# Side-chain replacements in a minibinder for a Geobacillus HTH rpiR-type protein

The target was an HTH rpiR-type domain-containing protein from Geobacillus, or possibly one domain of it.

Target sequence: MNEIGLLAKIKQQMERFSPAEKKVAAYILDHAELVPNMTTKDLAQASDTSEASVVRFVSFVASEERRSWHKE

Starting minibinder: MIERIYLARGRRYRAIATPRTTADGREVWDAVVYAESDPARPKTASYDPKDGIDPDDVLFGLFRFGFAMNAPERQIN

Folding the sequences together gives this model.
């Protein structure tokens, strides 16, 4: 079975992120085990971005993943 | 109000996005996702609807990053 995890999808999309989203992505890739216990404010502080940028980032990744589900 | 149910690894998650007017008159949306087995520990975010963000993407994003980050895609409905 070919299955791409969320972190691999983030790595594939790195060049498509804005500068702020790149910071969020980089933090998540380096600290993935911590992320489920972090708030959007925590992520913003840790990645040196805004909470709005974090929300846009998770929403963008979600939209790409949801679109790929329809390919089945 | 938008409400969704996600299933991952045999658990049910409820995701709700609700519009709210702040004390200064601004409209924001509050997104909440929690496992039905543990509703006291939700994942939350608030966002401005004028950002053009789809509420379904916010809800799924909170769910994915908050509860299902390591789950295989096929185990998520």
């Amino acid at each position: 079975m070919n299955e791409i995890g969320l972190l691999a999808k983030i790595k594939q999309q790195m060049e498509r992120f804005s500068p702020a989203e790149k910071k969020v992505a980089a933090y998540i890739l380096d600290h993935a085990e911590l992320v489920p216990n972090m708030t959007t404010k925590d992520l913003a502080q840790a990645s040196d971005t805004s909470e709005a940028s974090v929300v846009r980032f998770v929403s963008f990744v979600a939209s790409e993943e949801r679109r790929s589900w329809h390919k089945e | 109000m938008i409400e969704r149910i996600y299933l991952a690894r045999g658990r049910r998650y409820r995701a709700i996005a609700t519009p709210r007017t702040t004390a200064d008159g601004r409209e924001v949306w509050d997104a909440v996702v929690y496992a039905e087995s543990d509703p006291a520990r939700p994942k939350t975010a608030s966002y401005d609807p004028k950002d053009g963000i789809d509420p379904d993407d916010v809800l799924f994003g909170l769910f994915r990053f908050g509860f299902a980050m390591n789950a295989p895609e096929r185990q998520i409905n």

All structures were computer models, and the effects on binding were predicted from them rather than measured.

## The binder helix and the target's hydrophobic patch

The first variant put G61W and F65M into the starting design, and its predicted binding outlook was strongly negative. In the binder's helix, Phe65 had nestled among the target's Leu6, Ile10, Ile28, Phe57, Val58 and Val61. Trp61 took over much of that patch, Met65 reached only target Leu6 and Val35, and the binder shifted. A bulky ring in place of glycine may have forced the move. The starting design remained the template, the best design so far and the basis for the next variant.

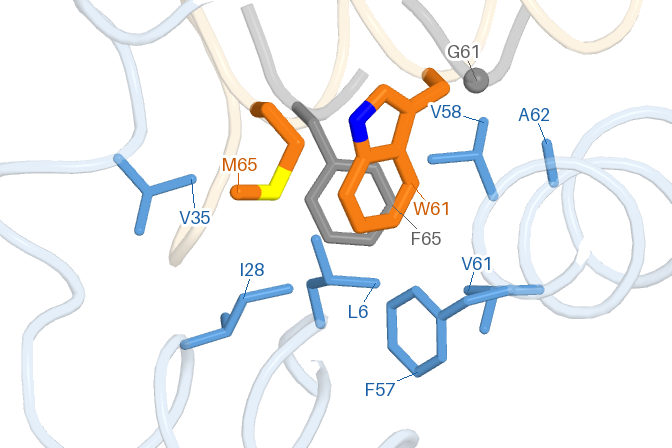
G61W and F65M, with old side chains gray, new ones orange, and target residues including Leu6, Ile28, Phe57 and Val58 blue. Each close-up shows one of several predicted models, with close polar atoms joined by dashes; a bond that most other predictions lack is treated as absent in the text.

G61V with N77D gave a much worse predicted binder. Gly61 had only grazed target Val58 and Ala62, as the binder's terminal Asn77 had grazed target Trp69. The variant could not be placed reliably on the target, leaving no contacts to explain the result, although poor tolerance of a side chain at position 61 would fit.

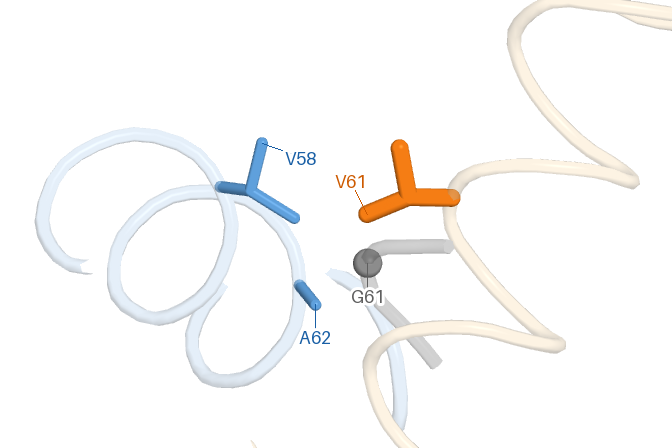
The site of G61V, with target Val58 and Ala62.

## Around target Glu65, Arg66 and Trp69

When introduced together, F60D and R74P had essentially no effect on predicted binding. Phe60, in the helix, had lain against target Ala62, Glu65, Arg66 and Trp69, whereas Asp60 formed only a salt bridge to Arg66. In the binder's C-terminal loop, Pro74 gave up a salt bridge to target Glu3. The new charge pair may have offset the losses, and the template was unchanged.

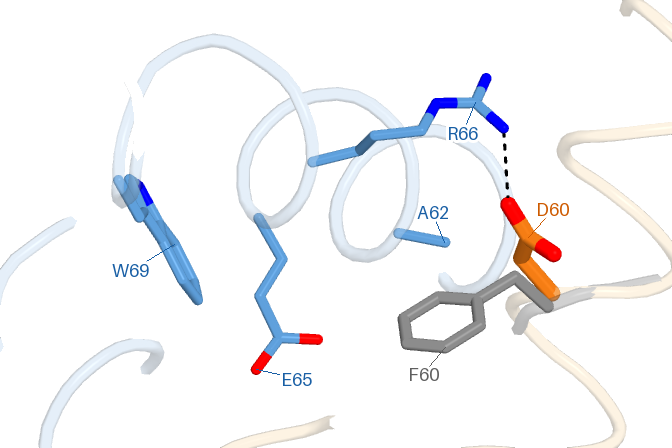
F60D beside target Ala62, Glu65, Arg66 and Trp69.

Versus the template, the F60L and G66R variant was predicted to be an equally good binder, and it was not adopted. Leu60 kept the contacts with target Ala62, Arg66 and Trp69, suggesting that a smaller hydrophobic group could do the ring's job. Binder Arg66, further along the helix, merely brushed target Pro36 and Asn37.

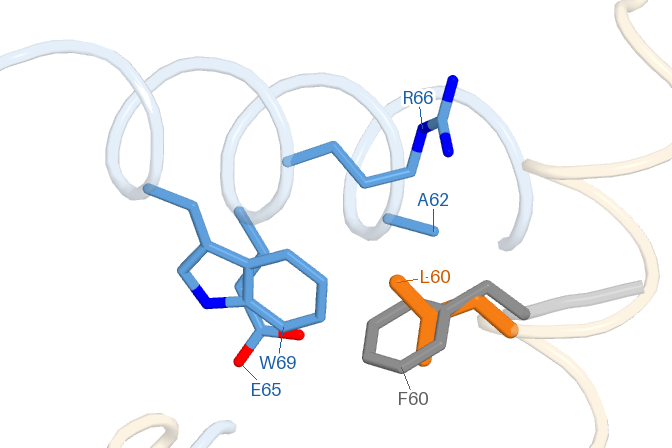
F60L with target Ala62, Glu65, Arg66 and Trp69.

For F60L paired with E73Y, the computed binding outlook was positive. In the loop, Glu73 had formed a salt bridge with target Lys9 but also sat near the negative charge of target Glu65. Tyr73 lost the bridge, hydrogen-bonded to that glutamate, and rested against both it and target Trp69. Leu60 made the same contacts as in the previous variant. Trading repulsion for a hydrogen bond plausibly helped, though E73Y was never tried alone. This variant became the template.

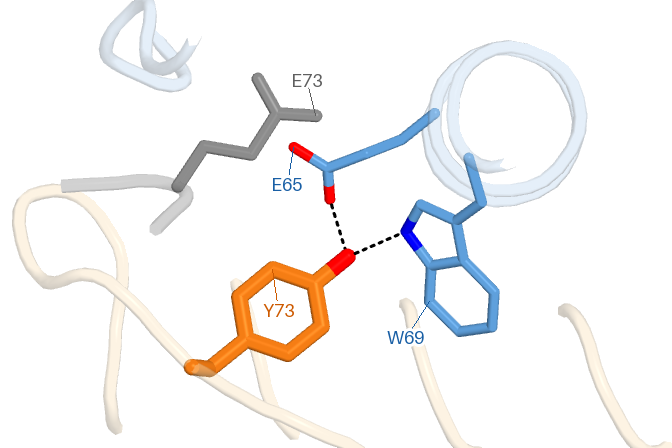
E73Y near target Glu65 and Trp69, with the old binder overlaid on the new pose.

A8S plus D56E brought no real change in predicted binding, and neither was kept. Position 8, in the binder's first strand, had no lasting contact with the target before or after. In the helix, the longer Glu56 formed a salt bridge with target Arg66, which Asp56 had hardly reached in this model, but no benefit followed.

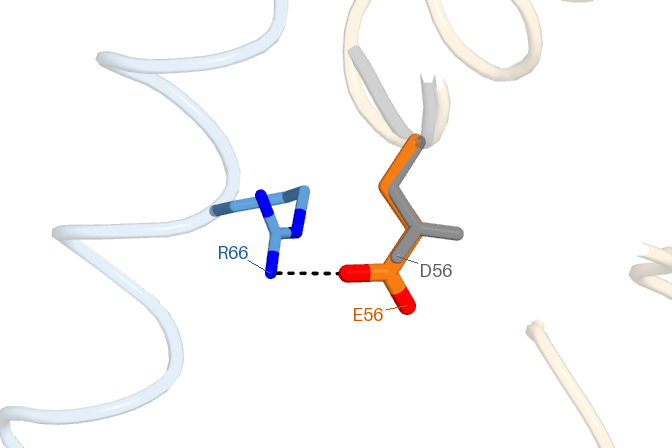
D56E next to target Arg66.

Introducing L60P and Q75R severely impaired modelled binding. Pro60 retained target Ala62 but let go of Arg66 and Trp69, while Arg75 in the loop lost the glutamine's contact with that same tryptophan. Binder Tyr73 also parted from target Glu65. Proline cannot donate a backbone hydrogen bond, so it may have disturbed the helix as well as covering less surface.

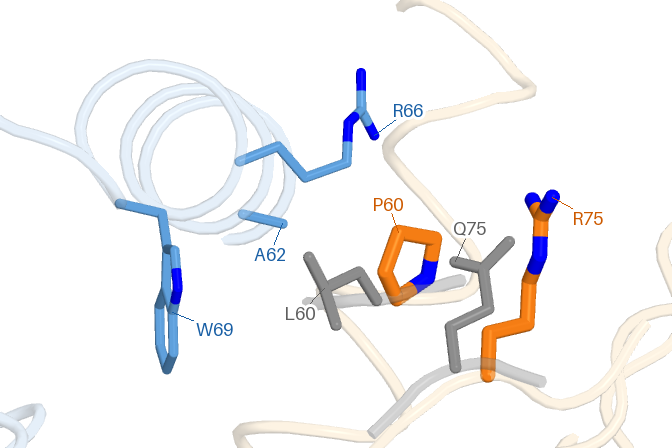
L60P and Q75R with target Ala62, Arg66 and Trp69.

## The binder's fourth strand and the loop at Met69

Against the template, the A45Y and M69E variant was predicted to be much the weaker binder. Met69 had lain along target Leu7, Val35 and Pro36, with a backbone hydrogen bond to Leu6. Glu69 kept only Pro36, and its charge probably suited this nonpolar surface poorly. On the strand, Tyr45 reached target Glu51 and Val55, but binder Tyr47 lost its hold on that valine, so either replacement could have contributed.

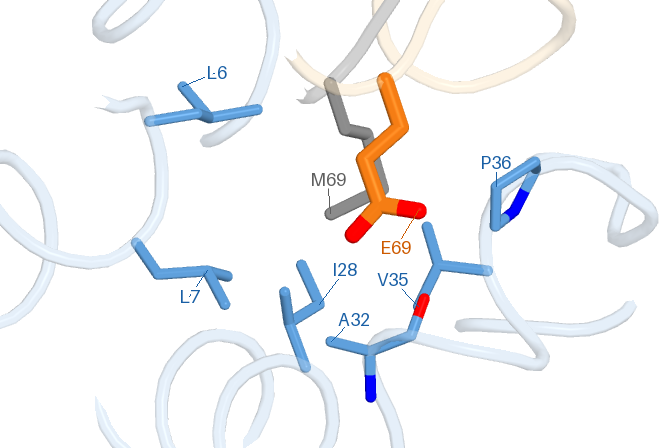
M69E among target Leu6, Leu7, Val35 and Pro36.

D56E combined with M69L made a worse binder in the predictions. Leu69 touched target Leu6 and Leu7 but lost Val35, Pro36 and the backbone hydrogen bond, while Glu56 leaned on target Arg66. Since D56E had looked harmless alongside A8S, leucine was the likelier cause, perhaps because it lacks methionine's reach and flexibility.

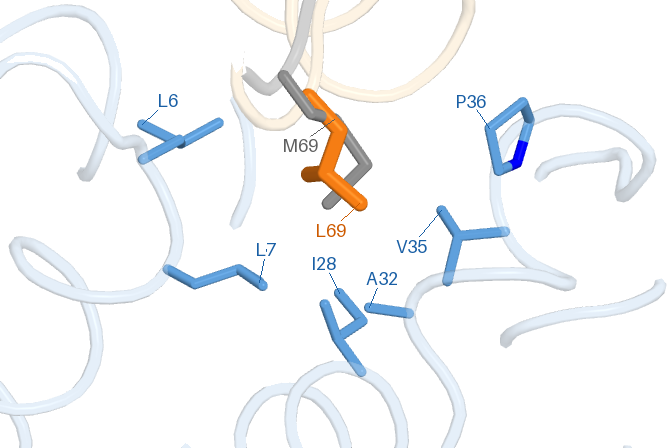
M69L with target Leu6, Leu7, Val35 and Pro36.

When T44S and P49A were introduced, predicted binding improved. The contacts did not explain why: Ser44 on the strand skimmed target Thr40 just as threonine had, and loop position 49 made no persistent contact in either form. Removing a rigid proline might have let the binder settle more comfortably, but that is conjecture. Both replacements joined the template.

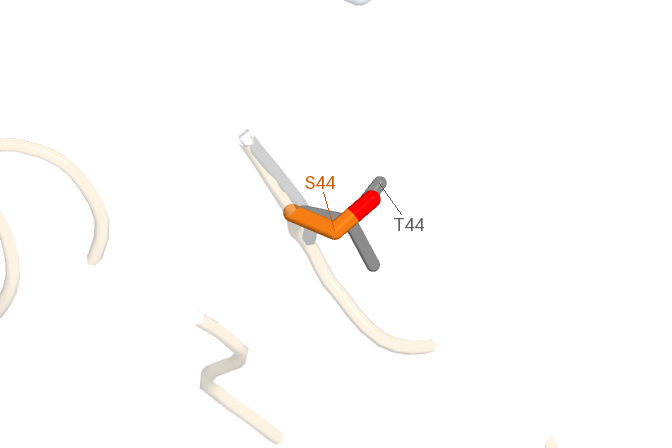
T44S, with no target residue near enough to be drawn.

## Along the binder helix

Compared with this new template, the D57M and V58Y variant was expected to bind far more weakly. Asp57 had contacted target Ser59 and Ser63 and formed a salt bridge with Arg66. Met57 still touched the latter two but could not pair charges. Tyr58 kept valine's contact with target Val55, adding target Val58 and a hydrogen bond to Thr40. The lost charge, the extra bulk or both apparently outweighed those gains.

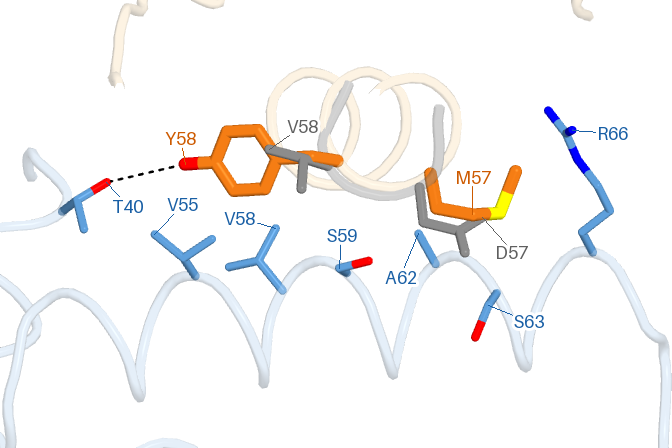
D57M and V58Y with target Thr40, Val55, Ser59, Ser63 and Arg66.

The modelled binding outlook for F65V with Q75V was negative. Val65 scarcely reached the hydrophobic patch that phenylalanine had covered, and Val75 lost the contact with target Trp69, as did binder Leu60. With losses in two regions, the decline could not be assigned to either replacement.

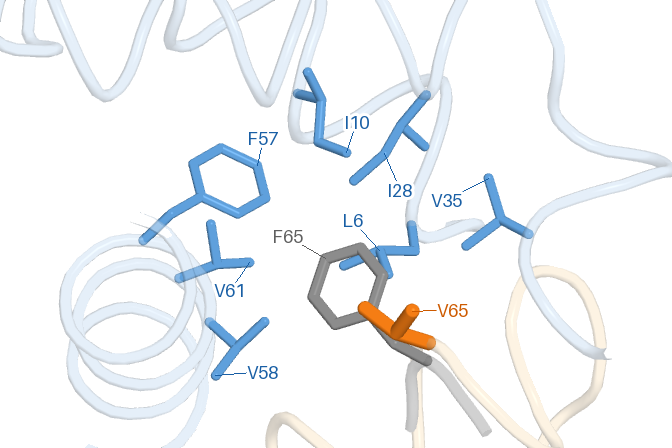
F65V facing target Leu6, Ile10, Ile28, Val35, Phe57, Val58 and Val61.

L60P with Q75I yielded a far worse predicted binder. Pro60 again held only target Ala62, and Ile75 left target Trp69 for a glancing contact with Arg66. The repeat cast suspicion on proline in the helix, although both proline variants had also removed binder Gln75.

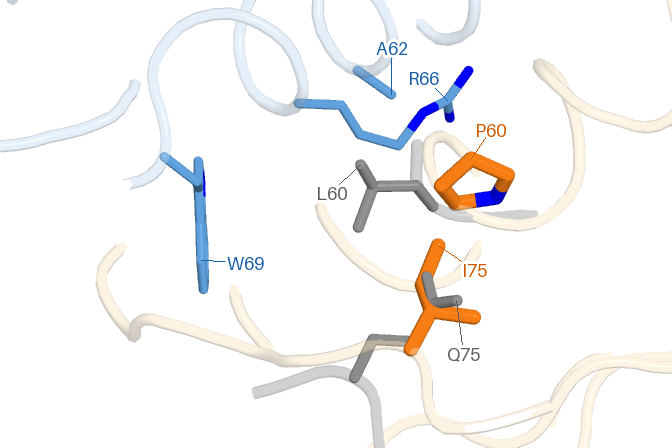
L60P and Q75I beside target Ala62, Arg66 and Trp69.

Placed in the template together, I53Q and F65V left predicted binding about the same and were not carried forward. Val65 again largely vacated the hydrophobic patch. Gln53, in the loop before the helix, kept isoleucine's contact with target Arg56 and added Ser59, while the backbone of binder Ser44 gained a hydrogen bond to target Thr40. Either these gains compensated, or Phe65 mattered less than its many neighbours suggested.

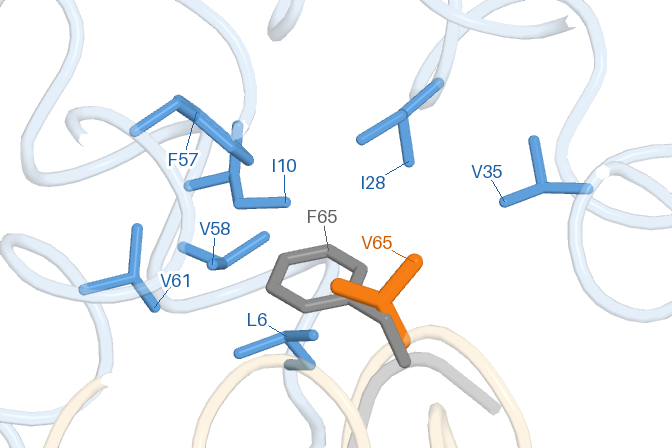
F65V in the variant carrying I53Q, with target residues including Leu6, Val35 and Val58.

## The surface around target Leu6 and Leu7

Relative to the template, the A45I and M69R variant was computed to be a much weaker binder. Arg69 preserved the backbone hydrogen bond with target Leu6 and added one to Ala32, but lost methionine's contacts with Leu7 and Val35. Ile45 pressed against target Thr40 and Val55, while binder Val58 lost touch with the latter. A charge on a nonpolar surface and crowding from the strand were both plausible causes.

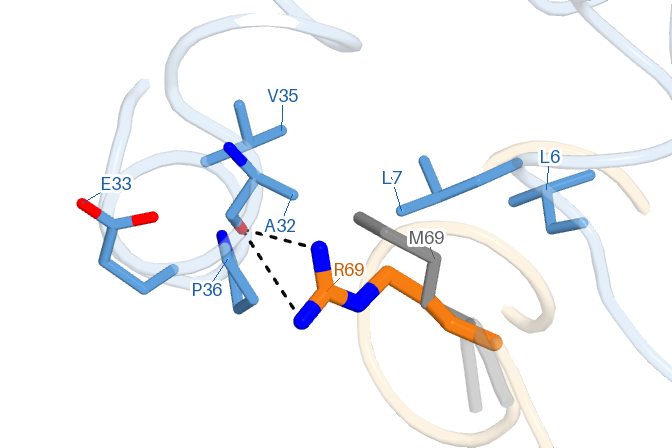
M69R among target Leu6, Leu7, Ala32, Val35 and Pro36.

For G61L with M69D, the predicted binding outlook was strongly negative. Asp69 hydrogen-bonded to the backbone of target Leu6 and Leu7 but abandoned Val35 and Pro36. Leu61 pushed against target Val58 and Val61, and the binder moved, breaking the links from its Lys43 to target Pro36 and its Tyr47 to target Val55. The same links had broken in the G61W variant, suggesting that glycine let the helix sit close.

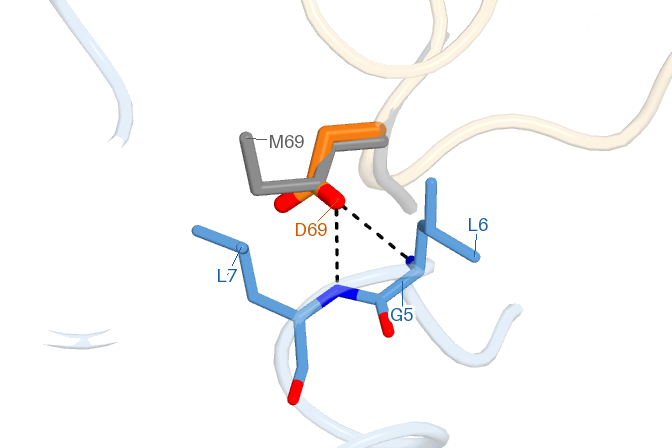
M69D near target Gly5, Leu6 and Leu7, with the old binder superimposed on the new pose.

## The interface as a whole

The best design carried T44S, P49A, F60L and E73Y. It was predicted to bind far better than the starting design, and its interface was modelled with confidence.

Final sequence: MIERIYLARGRRYRAIATPRTTADGREVWDAVVYAESDPARPKSASYDAKDGIDPDDVLLGLFRFGFAMNAPYRQIN

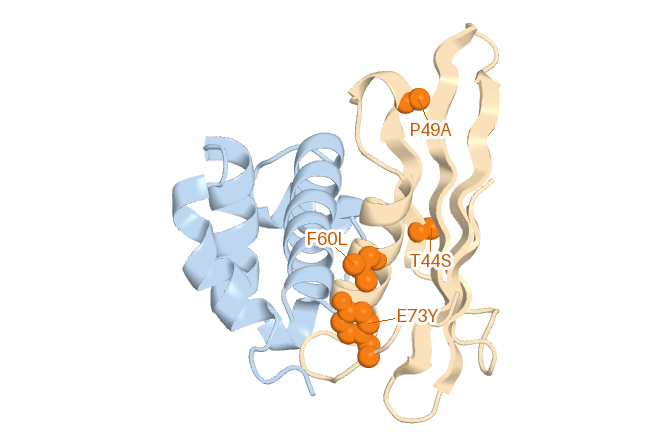
The final complex, with the target pale blue, the binder pale orange and side chains that differ from the start as orange spheres.

The predictions favored a binder that met the target's nonpolar surface with a flexible, uncharged Met69 and left position 61 as glycine. Phe65 covered the hydrophobic patch most fully, although valine was tolerated alongside Gln53. Around target Glu65, Arg66 and Trp69, they favored an acidic Asp57, a neutral aromatic Tyr73 able to hydrogen-bond, and retention of Gln75. Leucine suited position 60, though variants with phenylalanine or aspartate also held up. Binder Lys43, Tyr47 and Val58 supported the interface at target Pro36 and Val55, and the small Ser44 and Ala49 were favored as a pair for unclear reasons.

Because replacements came in pairs, the warnings remain inferences. The predictions disfavored variants with a larger residue at 61, proline at 60, a charge or leucine at 69, or extra bulk at 45 or 58, even when the new side chain made contacts of its own.